The target is an SRPBCC family protein from Oxalobacteraceae.

Target sequence: MKVRALLQLSALGMGMLANGIAIAASASLLDVQERVVIAAAPDAVWKAVKDFDNMSWHPAVAATRLTEGRNNERQAVRLLTLKDGARMTEQLREHDDARKVQRYTLLDSPLPVTDYGASIAVAPAGDGGSTVTWQAQFRRKQDAPVDDAAIKTTIRGIFAAGLGHLKQLLEAAQ

Starting minibinder sequence: SDEDNEEIDKMMEELLKKAEPSQKKLIRKTSKAMKKKGTKKDVEKLRKFYNDFKAGEPGAFAIVSIFLFILLLKLSKRK

Every structure described here, and every rise, fall or lack of change in binding, is computed rather than measured.

## Trial 1: Phe67

One would expect the variant with binder phenylalanine 67 changed to tyrosine to bind about as tightly as the starting design, our first reference. Either ring, projecting from helix 4, rests against target Asp84, and the added hydroxyl finds no new partner. Phe67 stays.

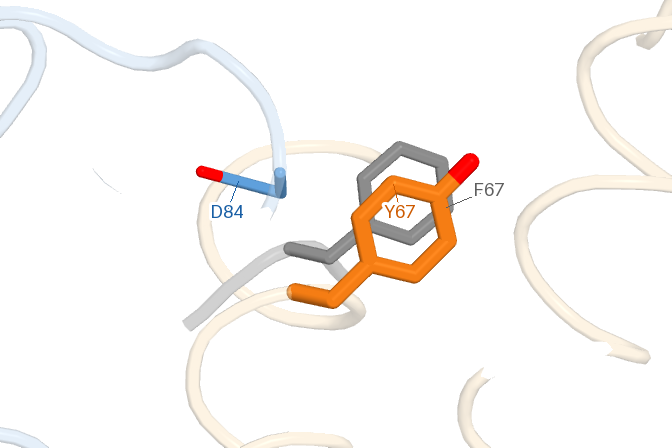
Phenylalanine 67 to tyrosine beside target Asp84, with the old side chain gray, the new one orange and the target blue. In every panel, a dashed line is a polar contact in that particular model; the text counts only contacts that most of the models share.

## Trial 2: Lys45

After changing lysine 45 to arginine in helix 3, predicted affinity is about the same. Lysine only grazes target Asp84, whereas arginine donates a hydrogen bond to its backbone. Such a bond may merely replace one with water, and the substitution is not kept.

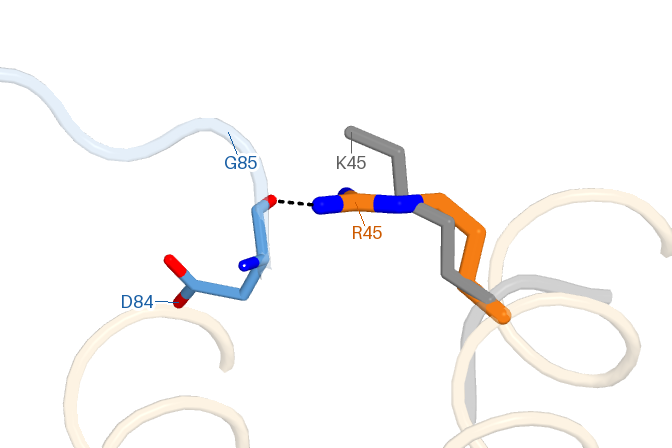
Lysine 45 to arginine, with target Asp84 and Gly85.

## Trial 3: Lys29

Lysine 29 to valine, in helix 2, appears to have little effect on modelled binding. Lysine hydrogen-bonds to the backbone of target Pro145, while valine makes no lasting contact, which suggests that this bond contributes little. The reference is unchanged.

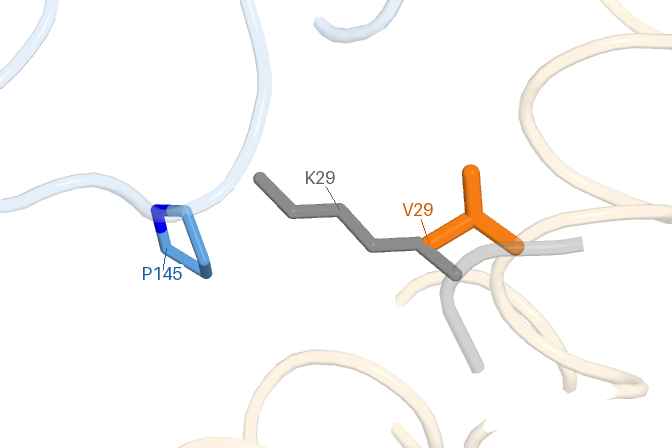
Lysine 29 to valine, with target Pro145.

## Trial 4: Ile66

Following isoleucine 66 to leucine in helix 4, computed affinity increases. Both isomers lie against target Ile158, but binder Ala62 now also meets target Gly157, and binder Ile70 reaches target Ala86. Moving the side-chain branch away from the backbone may let the helix settle more snugly. This variant becomes the reference.

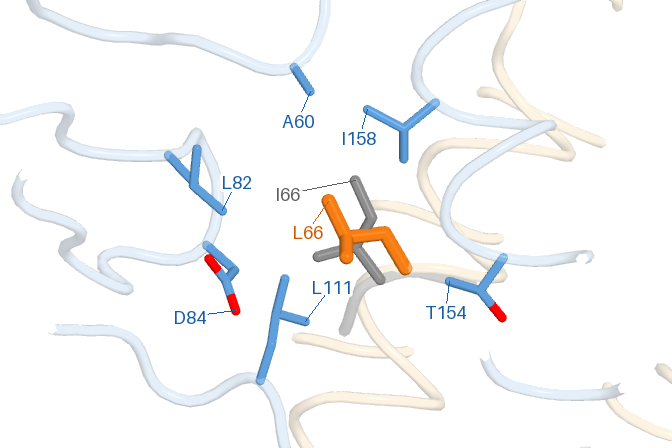
Isoleucine 66 to leucine, with target residues including Ala60, Leu82, Leu111 and Ile158.

## Trial 5: Gly59

Taken on its own, glycine 59 to isoleucine is predicted to disfavor binding strongly. This loop glycine barely reaches target Ala161. Isoleucine presses against both that residue and target Pro59, while binder Phe49 loses contact with target Lys83. A branched side chain may distort a loop that relies on glycine's flexibility, so Gly59 stays.

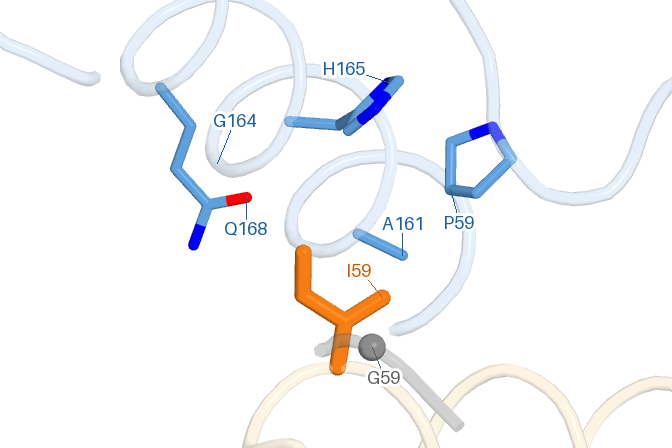
Glycine 59 to isoleucine, with target residues including Pro59 and Ala161.

## Trial 6: Phe67

Phenylalanine 67 to tyrosine, now alongside Leu66, is again essentially binding-neutral in the prediction. Target Asp84 remains the partner of either ring, and the reference keeps phenylalanine.

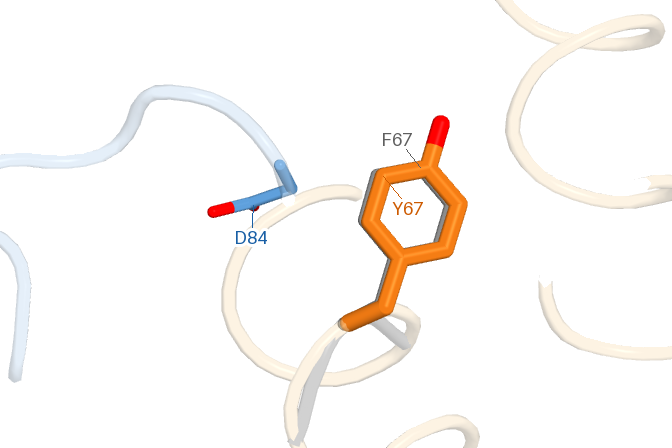
Phenylalanine 67 to tyrosine, with target Asp84.

## Trial 7: Leu73

One would expect the leucine 73 to proline variant to bind far more tightly than the reference. In helix 4, leucine touches target Leu111, Pro112 and Pro145. Proline keeps only the Pro145 contact, but binder Ile70 gains target Leu111.

Proline usually strains a helix, so the benefit plausibly comes from removing bulk that kept a neighbor from seating. Pro73 joins Leu66 in the reference.

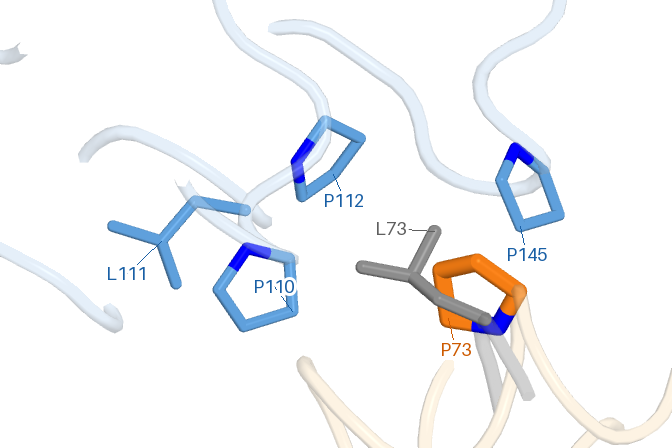
Leucine 73 to proline, with target Pro110, Leu111, Pro112 and Pro145.

## Trial 8: Phe69

After changing phenylalanine 69 to tyrosine in helix 4, predicted affinity is much lower. Both rings sit among target Leu111, Pro112, Val146, Ile151 and Thr154, so the contacts alone do not explain the drop. This largely nonpolar pocket probably has neither room nor a suitable partner for a hydroxyl. The substitution is dropped.

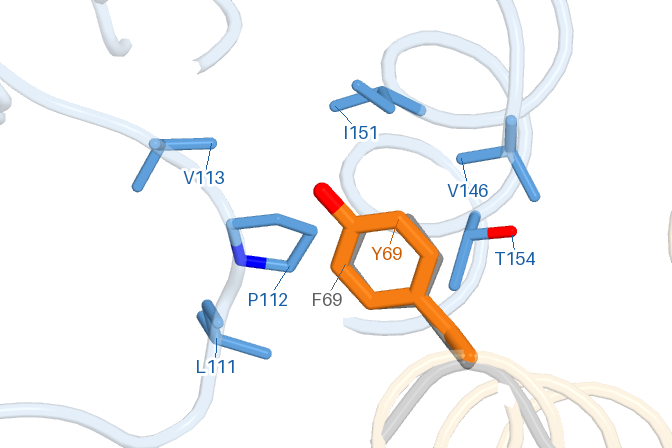
Phenylalanine 69 to tyrosine, with target residues including Leu111, Pro112, Val146, Ile151 and Thr154.

## Trial 9: Phe67

Phenylalanine 67 to aspartate appears to impair modelled binding. The ring that lay against target Asp84 gives way to a negative charge close to another. Repulsion, lost packing or both could be responsible, and Phe67 is retained.

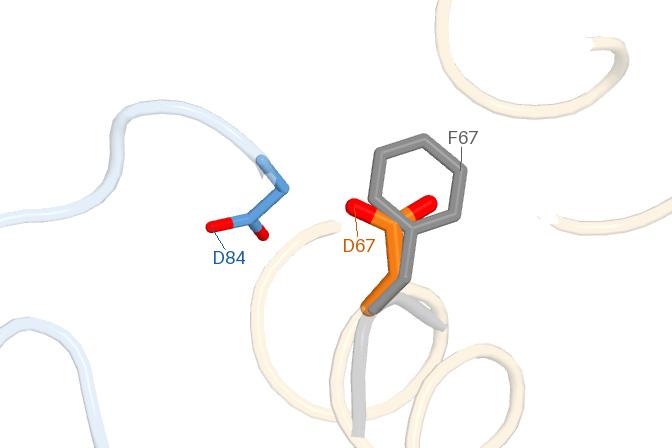
Phenylalanine 67 to aspartate, with target Asp84.

## Trial 10: Lys10

Following lysine 10 to glutamate, computed affinity is roughly maintained. Neither side chain at this helix 1 position holds a contact with the target, which probably explains why reversing the charge matters so little. Lys10 stays.

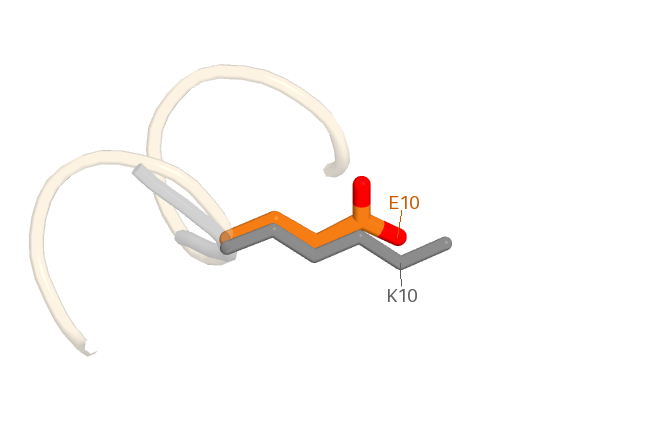
Lysine 10 to glutamate, with no target residue near enough to draw.

## Trial 11: Gln23

On its own, glutamine 23 to alanine is predicted to disfavor binding. Glutamine extends from helix 2 to lie against target Thr153, which alanine scarcely reaches. A polar side chain can provide packing too, and its length seems useful here. The reference keeps Gln23.

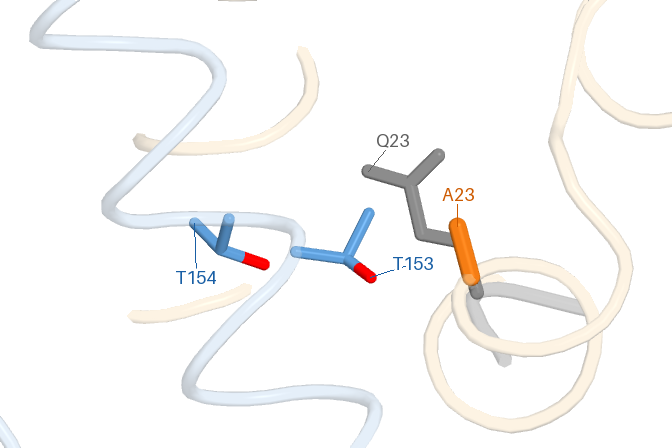
Glutamine 23 to alanine, with target Thr153 and Thr154.

## Trial 12: Ala62

Alanine 62 to leucine is a large loss for predicted binding. From helix 4, alanine fits against target Gly157 and Ile158. Leucine adds target Ala161, but binder Ile63 loses target Pro59 and picks up Lys83. Binder Leu26 also parts from target Val146, and binder Lys45 loses the hydrogen bond it makes in the reference to the backbone of target Asp84.

Leucine's bulky fork may lever the binder out of position, at a cost greater than any local gain. Ala62 stays.

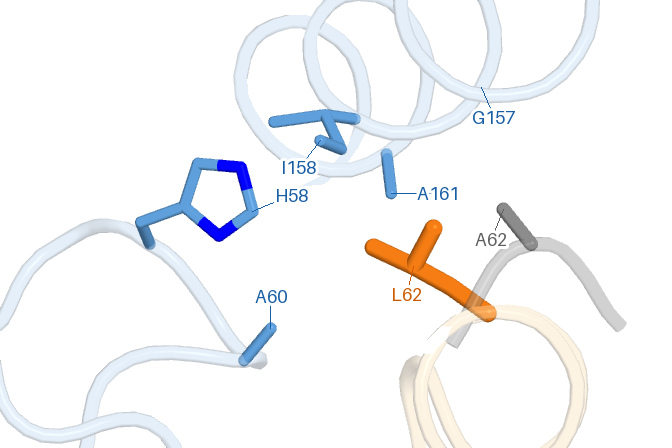
Alanine 62 to leucine, with target residues including Gly157, Ile158 and Ala161.

## Trial 13: Ile63

One would expect the isoleucine 63 to arginine variant to bind more weakly than the reference. Either helix 4 residue contacts target Pro59 and Ala60, so no lost partner accounts for the result. Holding a charge against this nonpolar patch may be costly. Ile63 is retained.

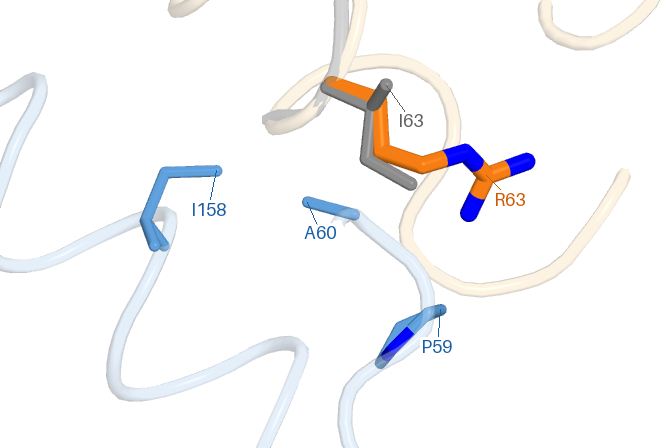
Isoleucine 63 to arginine, with target Pro59, Ala60 and Ile158.

## Trial 14: Phe69

After changing phenylalanine 69 to leucine, predicted affinity is higher. Leucine keeps target Pro112 and Thr154 but gives up Leu111, Val146 and Ile151, while binder Gln23 gains a hydrogen bond to target Thr154. A smaller nonpolar residue may let the surrounding interface fit better even as it touches less itself. Leu69 enters the reference.

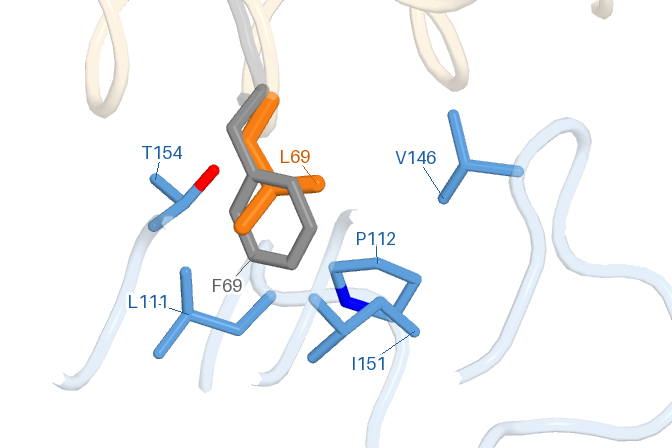
Phenylalanine 69 to leucine, with target Leu111, Pro112, Val146, Ile151 and Thr154.

## Trial 15: Ser22

Serine 22 to leucine, in helix 2, appears to impair modelled binding. Leucine still touches target Ala149 but cannot make serine's hydrogen bond to target Thr153. Binder Glu20 also loses Thr153, and the bond from binder Gln23 to target Thr154 disappears, although binder Leu69 gains target Ile151. The small hydroxyl side chain seems to anchor this polar cluster, and Ser22 stays.

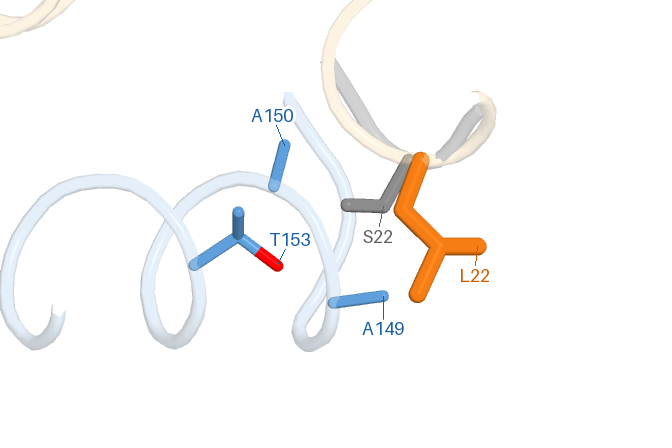
Serine 22 to leucine, with target Ala149, Ala150 and Thr153.

## Trial 16: Pro73

Following proline 73 to alanine, computed affinity is roughly maintained. Proline rests on target Pro145, whereas alanine only brushes it and target Pro110. Binder Leu66 gains target Thr154, binder Gln23 loses its hydrogen bond to that threonine, and binder Lys77 approaches the like-charged target Lys141.

That alanine serves about as well suggests that small size matters more here than proline's ring. The reference keeps Pro73.

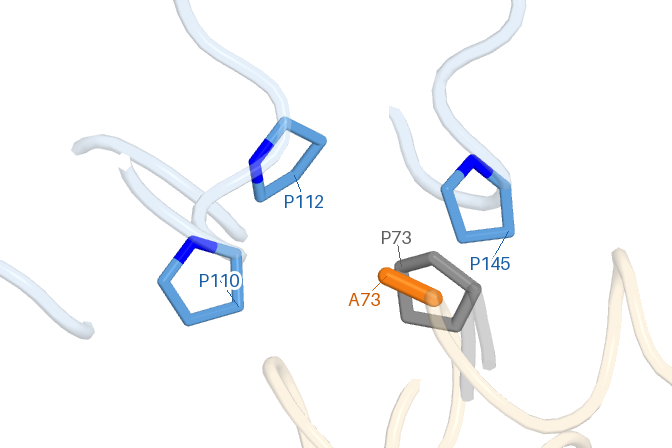
Proline 73 to alanine, with target Pro110, Pro112 and Pro145.

## Trial 17: Ala62

Taken alone, alanine 62 to glutamine is predicted to be about binding-neutral. Glutamine keeps the contact with target Gly157 and loses that with Ile158. Since this longer residue is tolerated, leucine's difficulty probably lies in its shape or nonpolar character rather than size alone: flexible, polar glutamine may turn toward water. Ala62 stays.

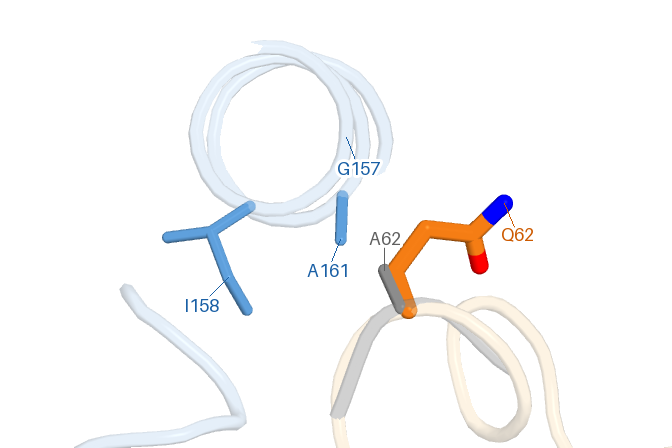
Alanine 62 to glutamine, with target Gly157, Ile158 and Ala161.

## What the target wants from a binder

The best design in the series combines isoleucine 66 to leucine, phenylalanine 69 to leucine and leucine 73 to proline. It is predicted to bind far better than the start, with a confidently modelled interface.

Final sequence: SDEDNEEIDKMMEELLKKAEPSQKKLIRKTSKAMKKKGTKKDVEKLRKFYNDFKAGEPGAFAIVSLFLLILLPKLSKRK

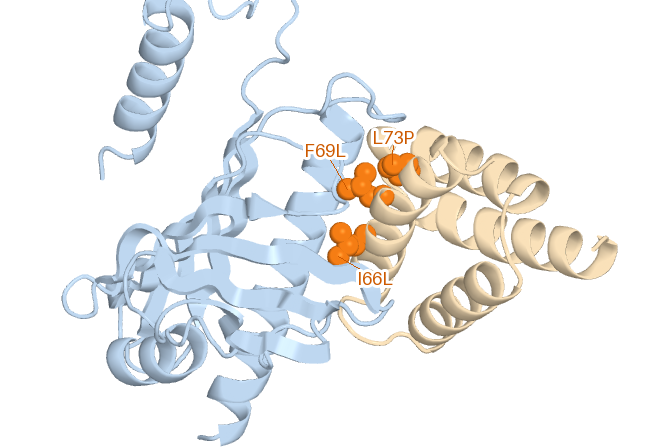
The final complex, with the target pale blue, the binder pale orange and side chains that differ from the start as orange spheres.

The predictions favor a nonpolar face of moderate bulk on binder helix 4. Along it, Ile63 meets target Pro59 and Ala60, Leu66 meets target Ile158, Leu69 meets target Pro112 and Thr154, and Ile70 meets target Ala86, Pro110 and Leu111. Position 73 does best with a small residue, proline or alanine. Position 62 accepts alanine or glutamine, and position 67 takes phenylalanine or tyrosine against target Asp84.

Outside that helix, the predictions favor glycine at binder position 59, along with Ser22 and Gln23 to pack and hydrogen-bond at target Thr153 and Thr154. The substitutions tried at binder positions 10, 29 and 45 make little difference.

They disfavor a negative charge at binder position 67, arginine at 63, tyrosine at 69, isoleucine at 59, alanine at 23, and leucine at 22, 62 or 73. Overall, predicted binding seems to depend more on how a side chain lets its neighbors fit than on how much of the target it touches itself.